# Fitting an antibody to a strand of aromatics and acids

A stretch of protein that mixes aromatic rings, acidic side chains and exposed backbone poses an awkward problem. A binder has to cover the greasy surfaces without leaving polar groups cut off from both water and hydrogen-bond partners. Here that stretch lay near the C-terminus of a putative monooxygenase from Roseisalinus antarcticus, and the binder was an antibody Fv.

Target sequence: MEQPVEQRLVAKITAVPGKEAELGQMLTRLVTDTRSEEGCLRYDLYQDPDDAGTWIFVENWASYEIWQKHVNGPGFQAFKKAIVGIAATGPYKFDDFA

Starting design: VH: QVQLVQSGAEVKETGESLNISCKVSGNSNTHYWVSWVRQMPGNGLEWMGRIYLRDSVTNYRPSFQGHVTISADKSTSTAYLQWRSLKASDTAMYYCARSLNIYIFSGDVVRSFGIWGQGTMVTVSS VL: EIVMTQSPLTLPVTPGAPASISCRSSQSLQLSSGDNLLDWYLQKPGQSPQLLIYLASQRFSGVPDRFSGSGSGTDFTLKISRVEAEDVGVYYCMQLYKGYDFGQGTRLEIK

Modelled complex:
């Protein structure tokens, strides 16, 4: 049986101009909801100090498969629908590369 | 931390076989593609094909299909590029590159070449 | 499959001056999401290529902010606001919408 390998990601999302506060509020709620999911080891939100409309997530999940369940799950899918017209770019998620 | 280390330079004759390697070190999983990219002397970059390390699924540029074989050994995290019979036109620098997986909003995965090996020079004399 | 055309092919630049490189594709690289599947790479003399820009406009980790990418669909531009000696090399655009195709490269030189 293979040992599960922790899935680590960084995500980047940028607000539509004028929607920065609204996006931030939605992202804060996403953090709270996501941290309660089984296998979520880390889900932290940071704001880019040089761009108030850009936010960074740092995510650790117990496995790739658990992370896939999250992204395909109802909570994240509802979030994706809710940010239409509020996020200009992203979320872009990057796995381990350095 | 993640590094791609390629096998050393090769000097070969037309008709000989060759297998060059690309070892991925520092990687914690096998959910990535390794691509091979050719650069003929004085020329630009040409994607040859790729392999998914987890299950060895391969894709080739049509012009390279049947001319080279791409394979992998996931237990050693090593990808290979193989010729059964070298031609003088195979003289080139060969790079491997590991995918940078970018998961975008649509759910698609975009696979840029985020990490590159140092290159393997192959010289084929006729 | 997708023809990528860069211009100019050689770009001599005075140190500190701006530089601009054009890349055009034979078909649109834009997904229905609006994302453009176009990368920029730099190959410095004697080195492996390195990723500079992904998704047409996003700087890769560690890339200085004097580099910027723009464009959509079939027309893309890489700009360097102030060229430095370390920027010498060959710049390639690459489409990744369907397979992978590089442009022919633009050699940036200091004069």

All structures and binding outcomes here were computed, not measured. Numbering runs sequentially along each chain; binder residues are marked heavy or light, and all others belong to the target.

At the start, CDR-H3 ran along target Tyr92 to Phe97, with light-chain residues also covering the aromatic rings. Each variant was built from, and compared with, the current lead, initially the starting design.

## 1. Heavy R54F and light Y54D

With heavy R54F and light Y54D, the antibody was predicted to bind far more weakly. Heavy Arg54 in CDR-H2 had formed a salt bridge with target Glu65, while light Tyr54 in the framework had rested against Phe94. The variant could not be placed reliably on the target. Losing a charge pair or putting an acid beside a ring could each have been responsible.

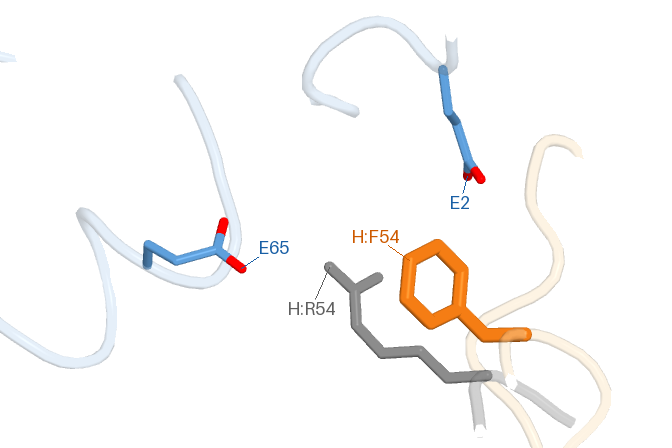
Heavy R54F, with the old side chain gray, the new one orange, and target Glu2 and Glu65 blue. These views use one predicted model apiece and draw its polar contacts as dashes; a bond that most other predictions lack is treated as absent in the text.

## 2. Heavy N29Y

Heavy N29Y, in CDR-H1, was expected to help and gave a new lead. The asparagine had only grazed target Val5 and Gln7. Tyrosine lay against Gln7 and Asp95 and hydrogen-bonded to both, suggesting that its longer reach and polar tip suited this patch.

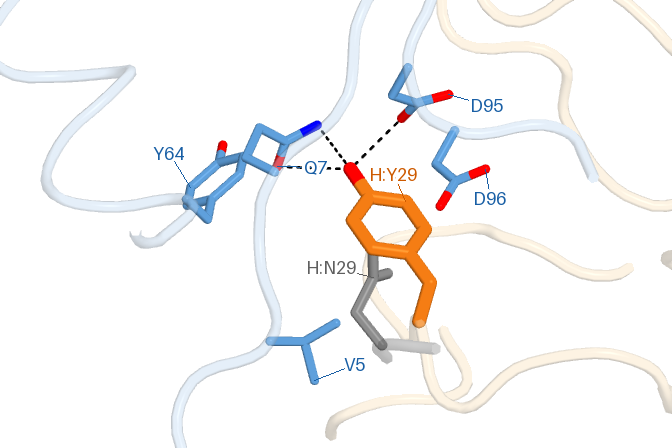
Heavy N29Y with target Val5, Gln7, Asp95 and Asp96.

## 3. Heavy I115F and light D35M

Pairing heavy I115F in CDR-H3 with light D35M in CDR-L1 made predicted binding much weaker. Heavy position 115 traded hydrophobic Phe97 for charged Asp96, and light position 35 lost its hydrogen bond to Tyr92. Heavy Leu100 also left Phe97, although heavy Ile102 gained contact with Tyr92. Neither edit could be blamed alone.

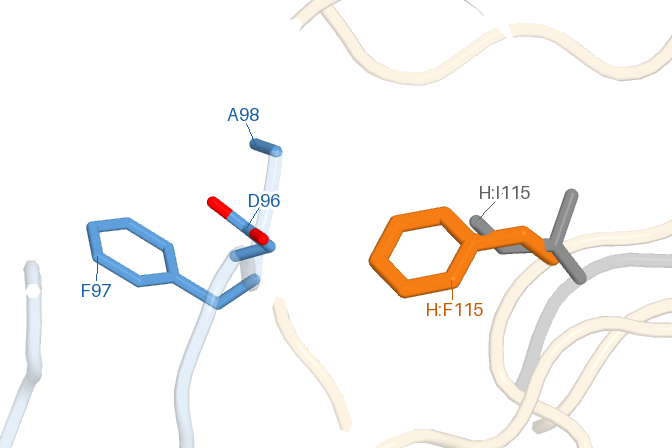
Heavy I115F with target Asp96, Phe97 and Ala98.

## 4. Heavy I102V

Trimming a CDR-H3 side chain through heavy I102V was expected to hurt. Both residues touched target Phe94, so the contacts gave no clear explanation. Valine, one carbon smaller, may have covered the ring less fully.

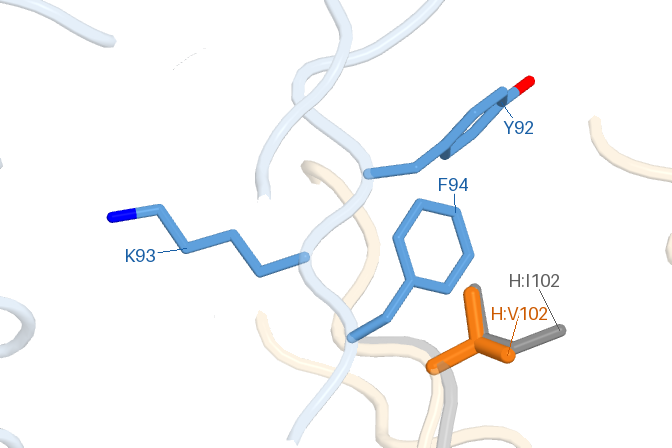
Heavy I102V with target Tyr92, Lys93 and Phe94.

## 5. Heavy F113L

Heavy F113L left predicted binding about the same and was not kept. Neither side chain at this CDR-H3 position made lasting contact with the target, which may explain the indifference.

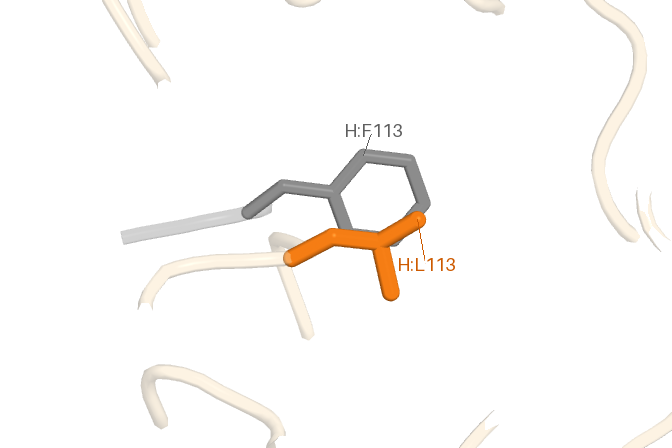
Heavy F113L, with no target residue near enough to draw.

## 6. Heavy S28G and G114R

The variant carrying heavy S28G and G114R was predicted to bind more tightly and became the current lead. Heavy Arg114 in CDR-H3 formed a salt bridge with Asp96 where glycine had offered no stable contact, while heavy position 28 in CDR-H1 still only brushed Val5. Elsewhere, heavy Asn101 gained backbone hydrogen bonds with Asp95, though losses included heavy Tyr29's packing there. The new charge pair was a plausible cause, but the edits arrived together.

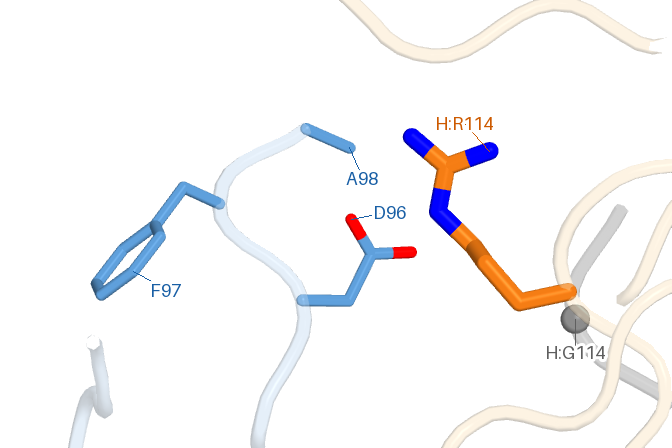
Heavy G114R with target Asp96, Phe97 and Ala98.

## 7. Heavy Y103V

Heavy Y103V was expected to hurt badly. This CDR-H3 tyrosine had nestled among target Leu9, Trp67, Lys93 and Asp95. Valine preserved the backbone hydrogen bond with Lys93 but packed only against Trp67, apparently too small to fill the space.

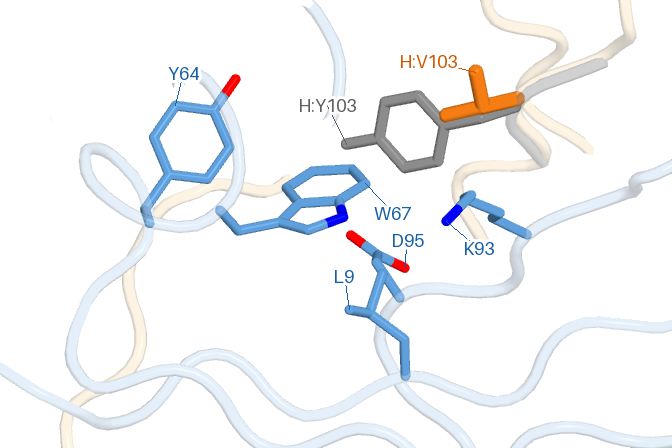
Heavy Y103V with target Leu9, Trp67, Lys93 and Asp95.

## 8. Heavy N27K

Weaker binding was predicted for heavy N27K in CDR-H1. Asparagine had skimmed Val5, whereas lysine brought its positive charge close to target Arg8, probably causing repulsion. The salt bridge between heavy Arg54 and target Glu65 also disappeared.

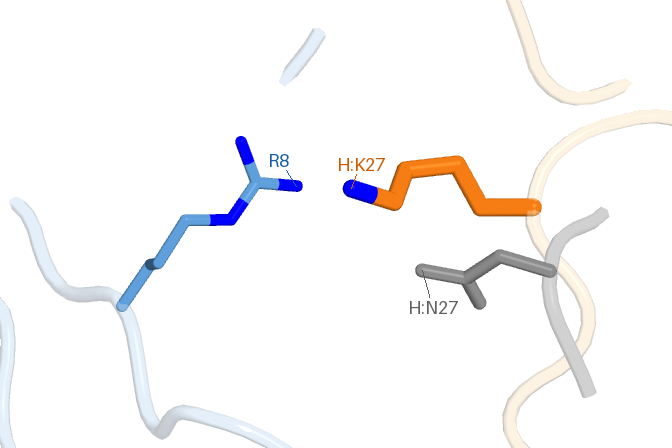
Heavy N27K near target Arg8, with the old binder overlaid on the new pose.

## 9. Heavy N101R

With heavy N101R in CDR-H3, the design was predicted to bind far more weakly. Asparagine had held Asp95 through backbone and side-chain hydrogen bonds. Arginine replaced these with a salt bridge and reached Tyr64, while heavy Tyr103 lost target Leu9 and heavy Arg54 switched from Glu65 to Glu2. Opposite charges seemingly could not make up for a disturbed fit.

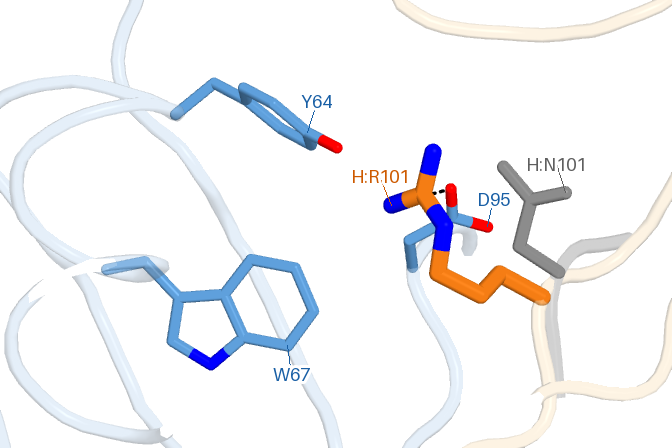
Heavy N101R with target Tyr64, Trp67 and Asp95.

## 10. Light Y54I

The framework edit light Y54I was expected to help, and it was carried forward. Isoleucine leaned on Phe94 just as tyrosine had, so no new contact accounted for the gain. A compact hydrophobic side chain may simply have fitted the ring better.

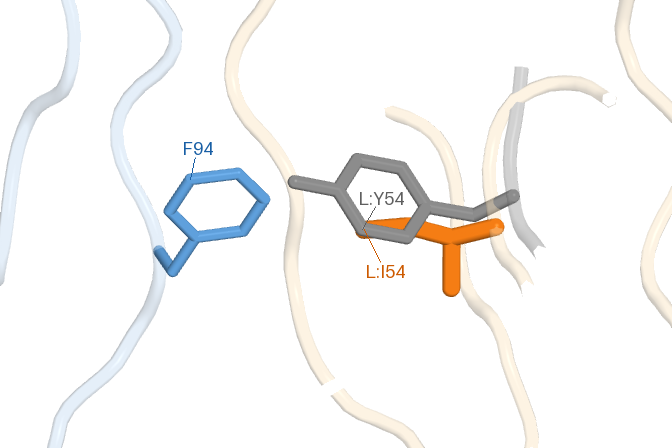
Light Y54I beside target Phe94.

## 11. Heavy N101Q

Heavy N101Q weakened predicted binding. Glutamine retained the packing and hydrogen bonds with Asp95, even adding a backbone bond, so the contacts did not explain the decline. Its extra methylene may have strained a geometry suited to asparagine.

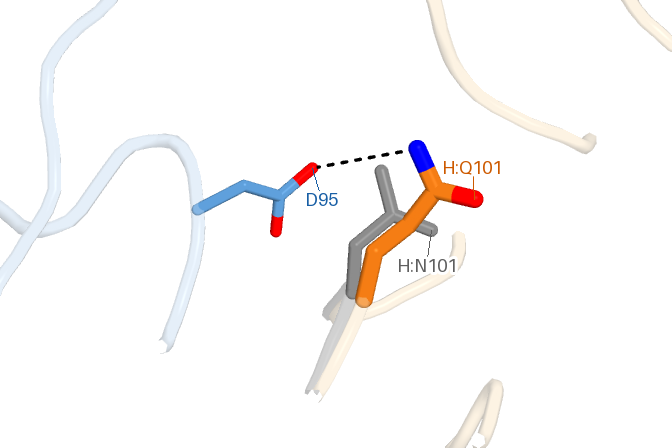
Heavy N101Q beside target Asp95.

## 12. Heavy R114L

The heavy R114L variant was predicted to bind much more weakly. In the current lead, the arginine lay against Phe97. Leucine did too, and heavy Arg98 and light Phe60 even gained contacts. The cause was therefore unclear, though positive charge near the acidic end of the target may have mattered.

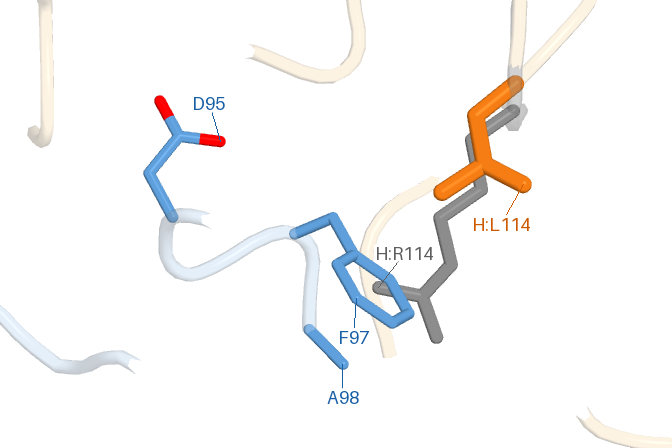
Heavy R114L with target Asp95, Phe97 and Ala98.

## 13. Heavy Y103F

Removing a hydroxyl with heavy Y103F was expected to hurt. Phenylalanine kept the contacts with Leu9, Trp67 and Lys93, including the backbone hydrogen bond. The hydroxyl apparently contributed something these contacts did not reveal.

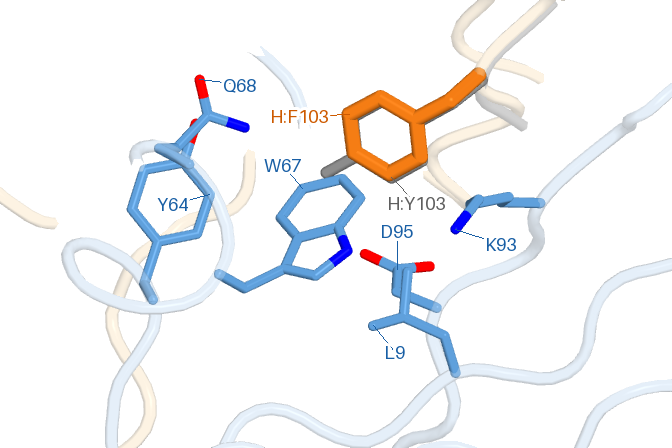
Heavy Y103F with target Leu9, Trp67, Gln68 and Lys93.

## 14. Light D35E

Predicted binding was essentially unchanged by light D35E, and the current lead stood. Aspartate had packed against Tyr92 and hydrogen-bonded to it, while glutamate hardly reached it. That particular bond thus seemed dispensable.

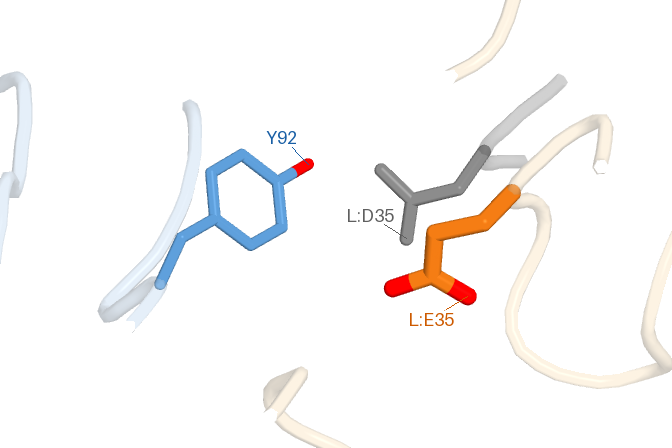
Light D35E beside target Tyr92.

## 15. Heavy G28S and R114G

Restoring two starting residues through heavy G28S and R114G was expected to hurt greatly. Heavy position 28 remained at the fringe of Val5, but heavy position 114 lost Phe97, and heavy Leu100 came away from Phe94. Together with heavy R114L, this pointed to the arginine's importance, although heavy position 28 was never changed alone.

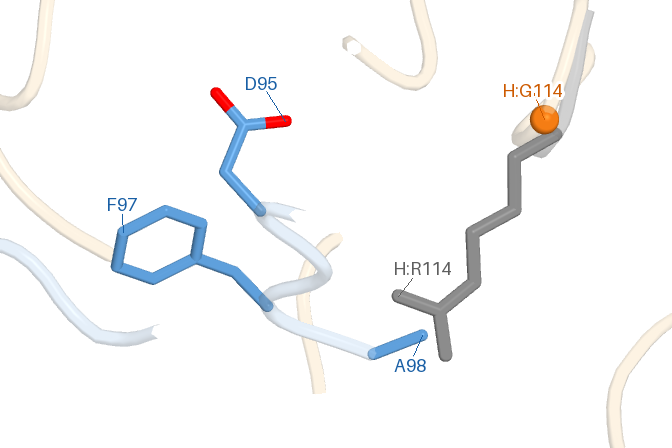
Heavy R114G with target Asp95, Phe97 and Ala98.

## 16. Heavy L100Q

Heavy L100Q in CDR-H3 produced a new lead, predicted to bind more tightly. Leucine had touched Phe94 and Asp95. Glutamine stayed against the ring while hydrogen-bonding to both the backbone and side chain of Asp95, and heavy Tyr29 gained contacts with Asp95 and Asp96. An amide on a short hydrocarbon stem probably suited this boundary between greasy and polar surfaces.

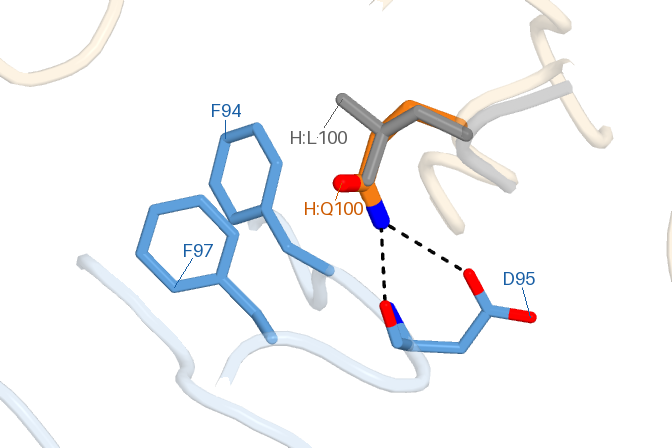
Heavy L100Q with target Phe94, Asp95 and Phe97.

## 17. Light D35G

The light D35G variant was predicted to bind more weakly. A faint contact with Tyr92 vanished, while heavy Gln1 gained one with Ala98. These small changes explained little; glycine may have made CDR-L1 too flexible.

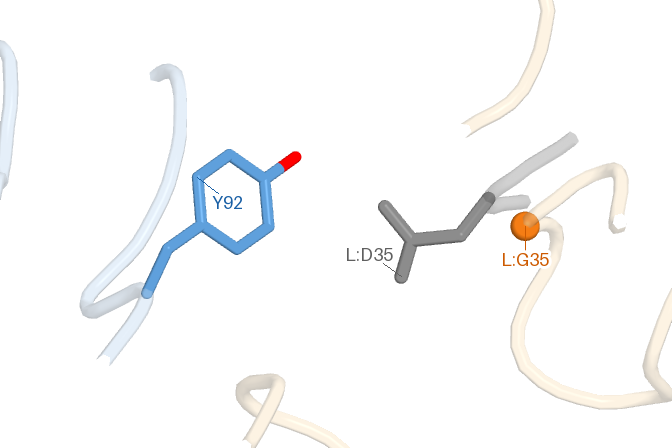
Light D35G beside target Tyr92.

## 18. Heavy H31L and I102D

Together, heavy H31L and I102D were expected to hurt severely. Heavy His31 in CDR-H1 had sat against Tyr64, and heavy Ile102 against Phe94, but the variant yielded no trustworthy bound structure. Pressing a charge onto Phe94 was a likely penalty, though the histidine's loss could also have contributed.

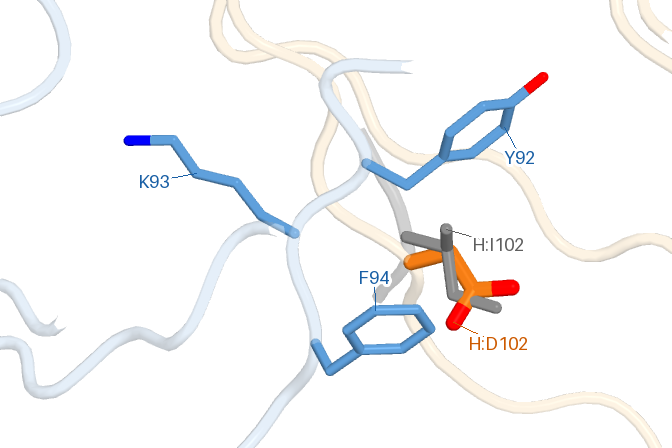
Heavy I102D with target Tyr92, Lys93 and Phe94.

## The resulting design

Variant 16 was the best overall, predicted to bind far more tightly than the start, with a confidently modelled interface. It carried heavy S28G, N29Y, L100Q and G114R, plus light Y54I.

Final sequence: VH: QVQLVQSGAEVKETGESLNISCKVSGNGYTHYWVSWVRQMPGNGLEWMGRIYLRDSVTNYRPSFQGHVTISADKSTSTAYLQWRSLKASDTAMYYCARSQNIYIFSGDVVRSFRIWGQGTMVTVSS VL: EIVMTQSPLTLPVTPGAPASISCRSSQSLQLSSGDNLLDWYLQKPGQSPQLLIILASQRFSGVPDRFSGSGSGTDFTLKISRVEAEDVGVYYCMQLYKGYDFGQGTRLEIK

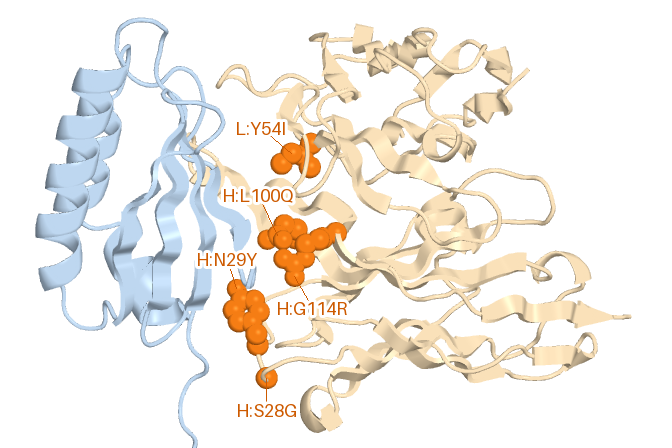
The final complex, with the target pale blue, the binder pale orange and side chains that differ from the start as orange spheres.

## What this target wants

Around target Asp95 and Asp96, the predictions favored polar partners of the proper length: heavy Tyr29, heavy Gln100 and heavy Asn101 for hydrogen bonds, and arginine at heavy 114. Heavy Arg98, never edited, supplied the final model's salt bridge to Asp96.

Over Phe94, they favored isoleucine at heavy 102 and light 54. Between Leu9, Trp67 and Lys93, they preferred a full tyrosine at heavy 103, hydroxyl included. Heavy Ile104 and light Leu55 covered Tyr92, and heavy Phe105 lay against Lys80 and Ile83, but no alternatives were tried there.

The predictions argued against shrinking heavy 102 or 103, lengthening heavy 101, removing the charge at heavy 114, placing lysine near target Arg8, and using glycine at light 35. Acids at the positions facing Phe94 also looked risky, though both were tried only in paired edits.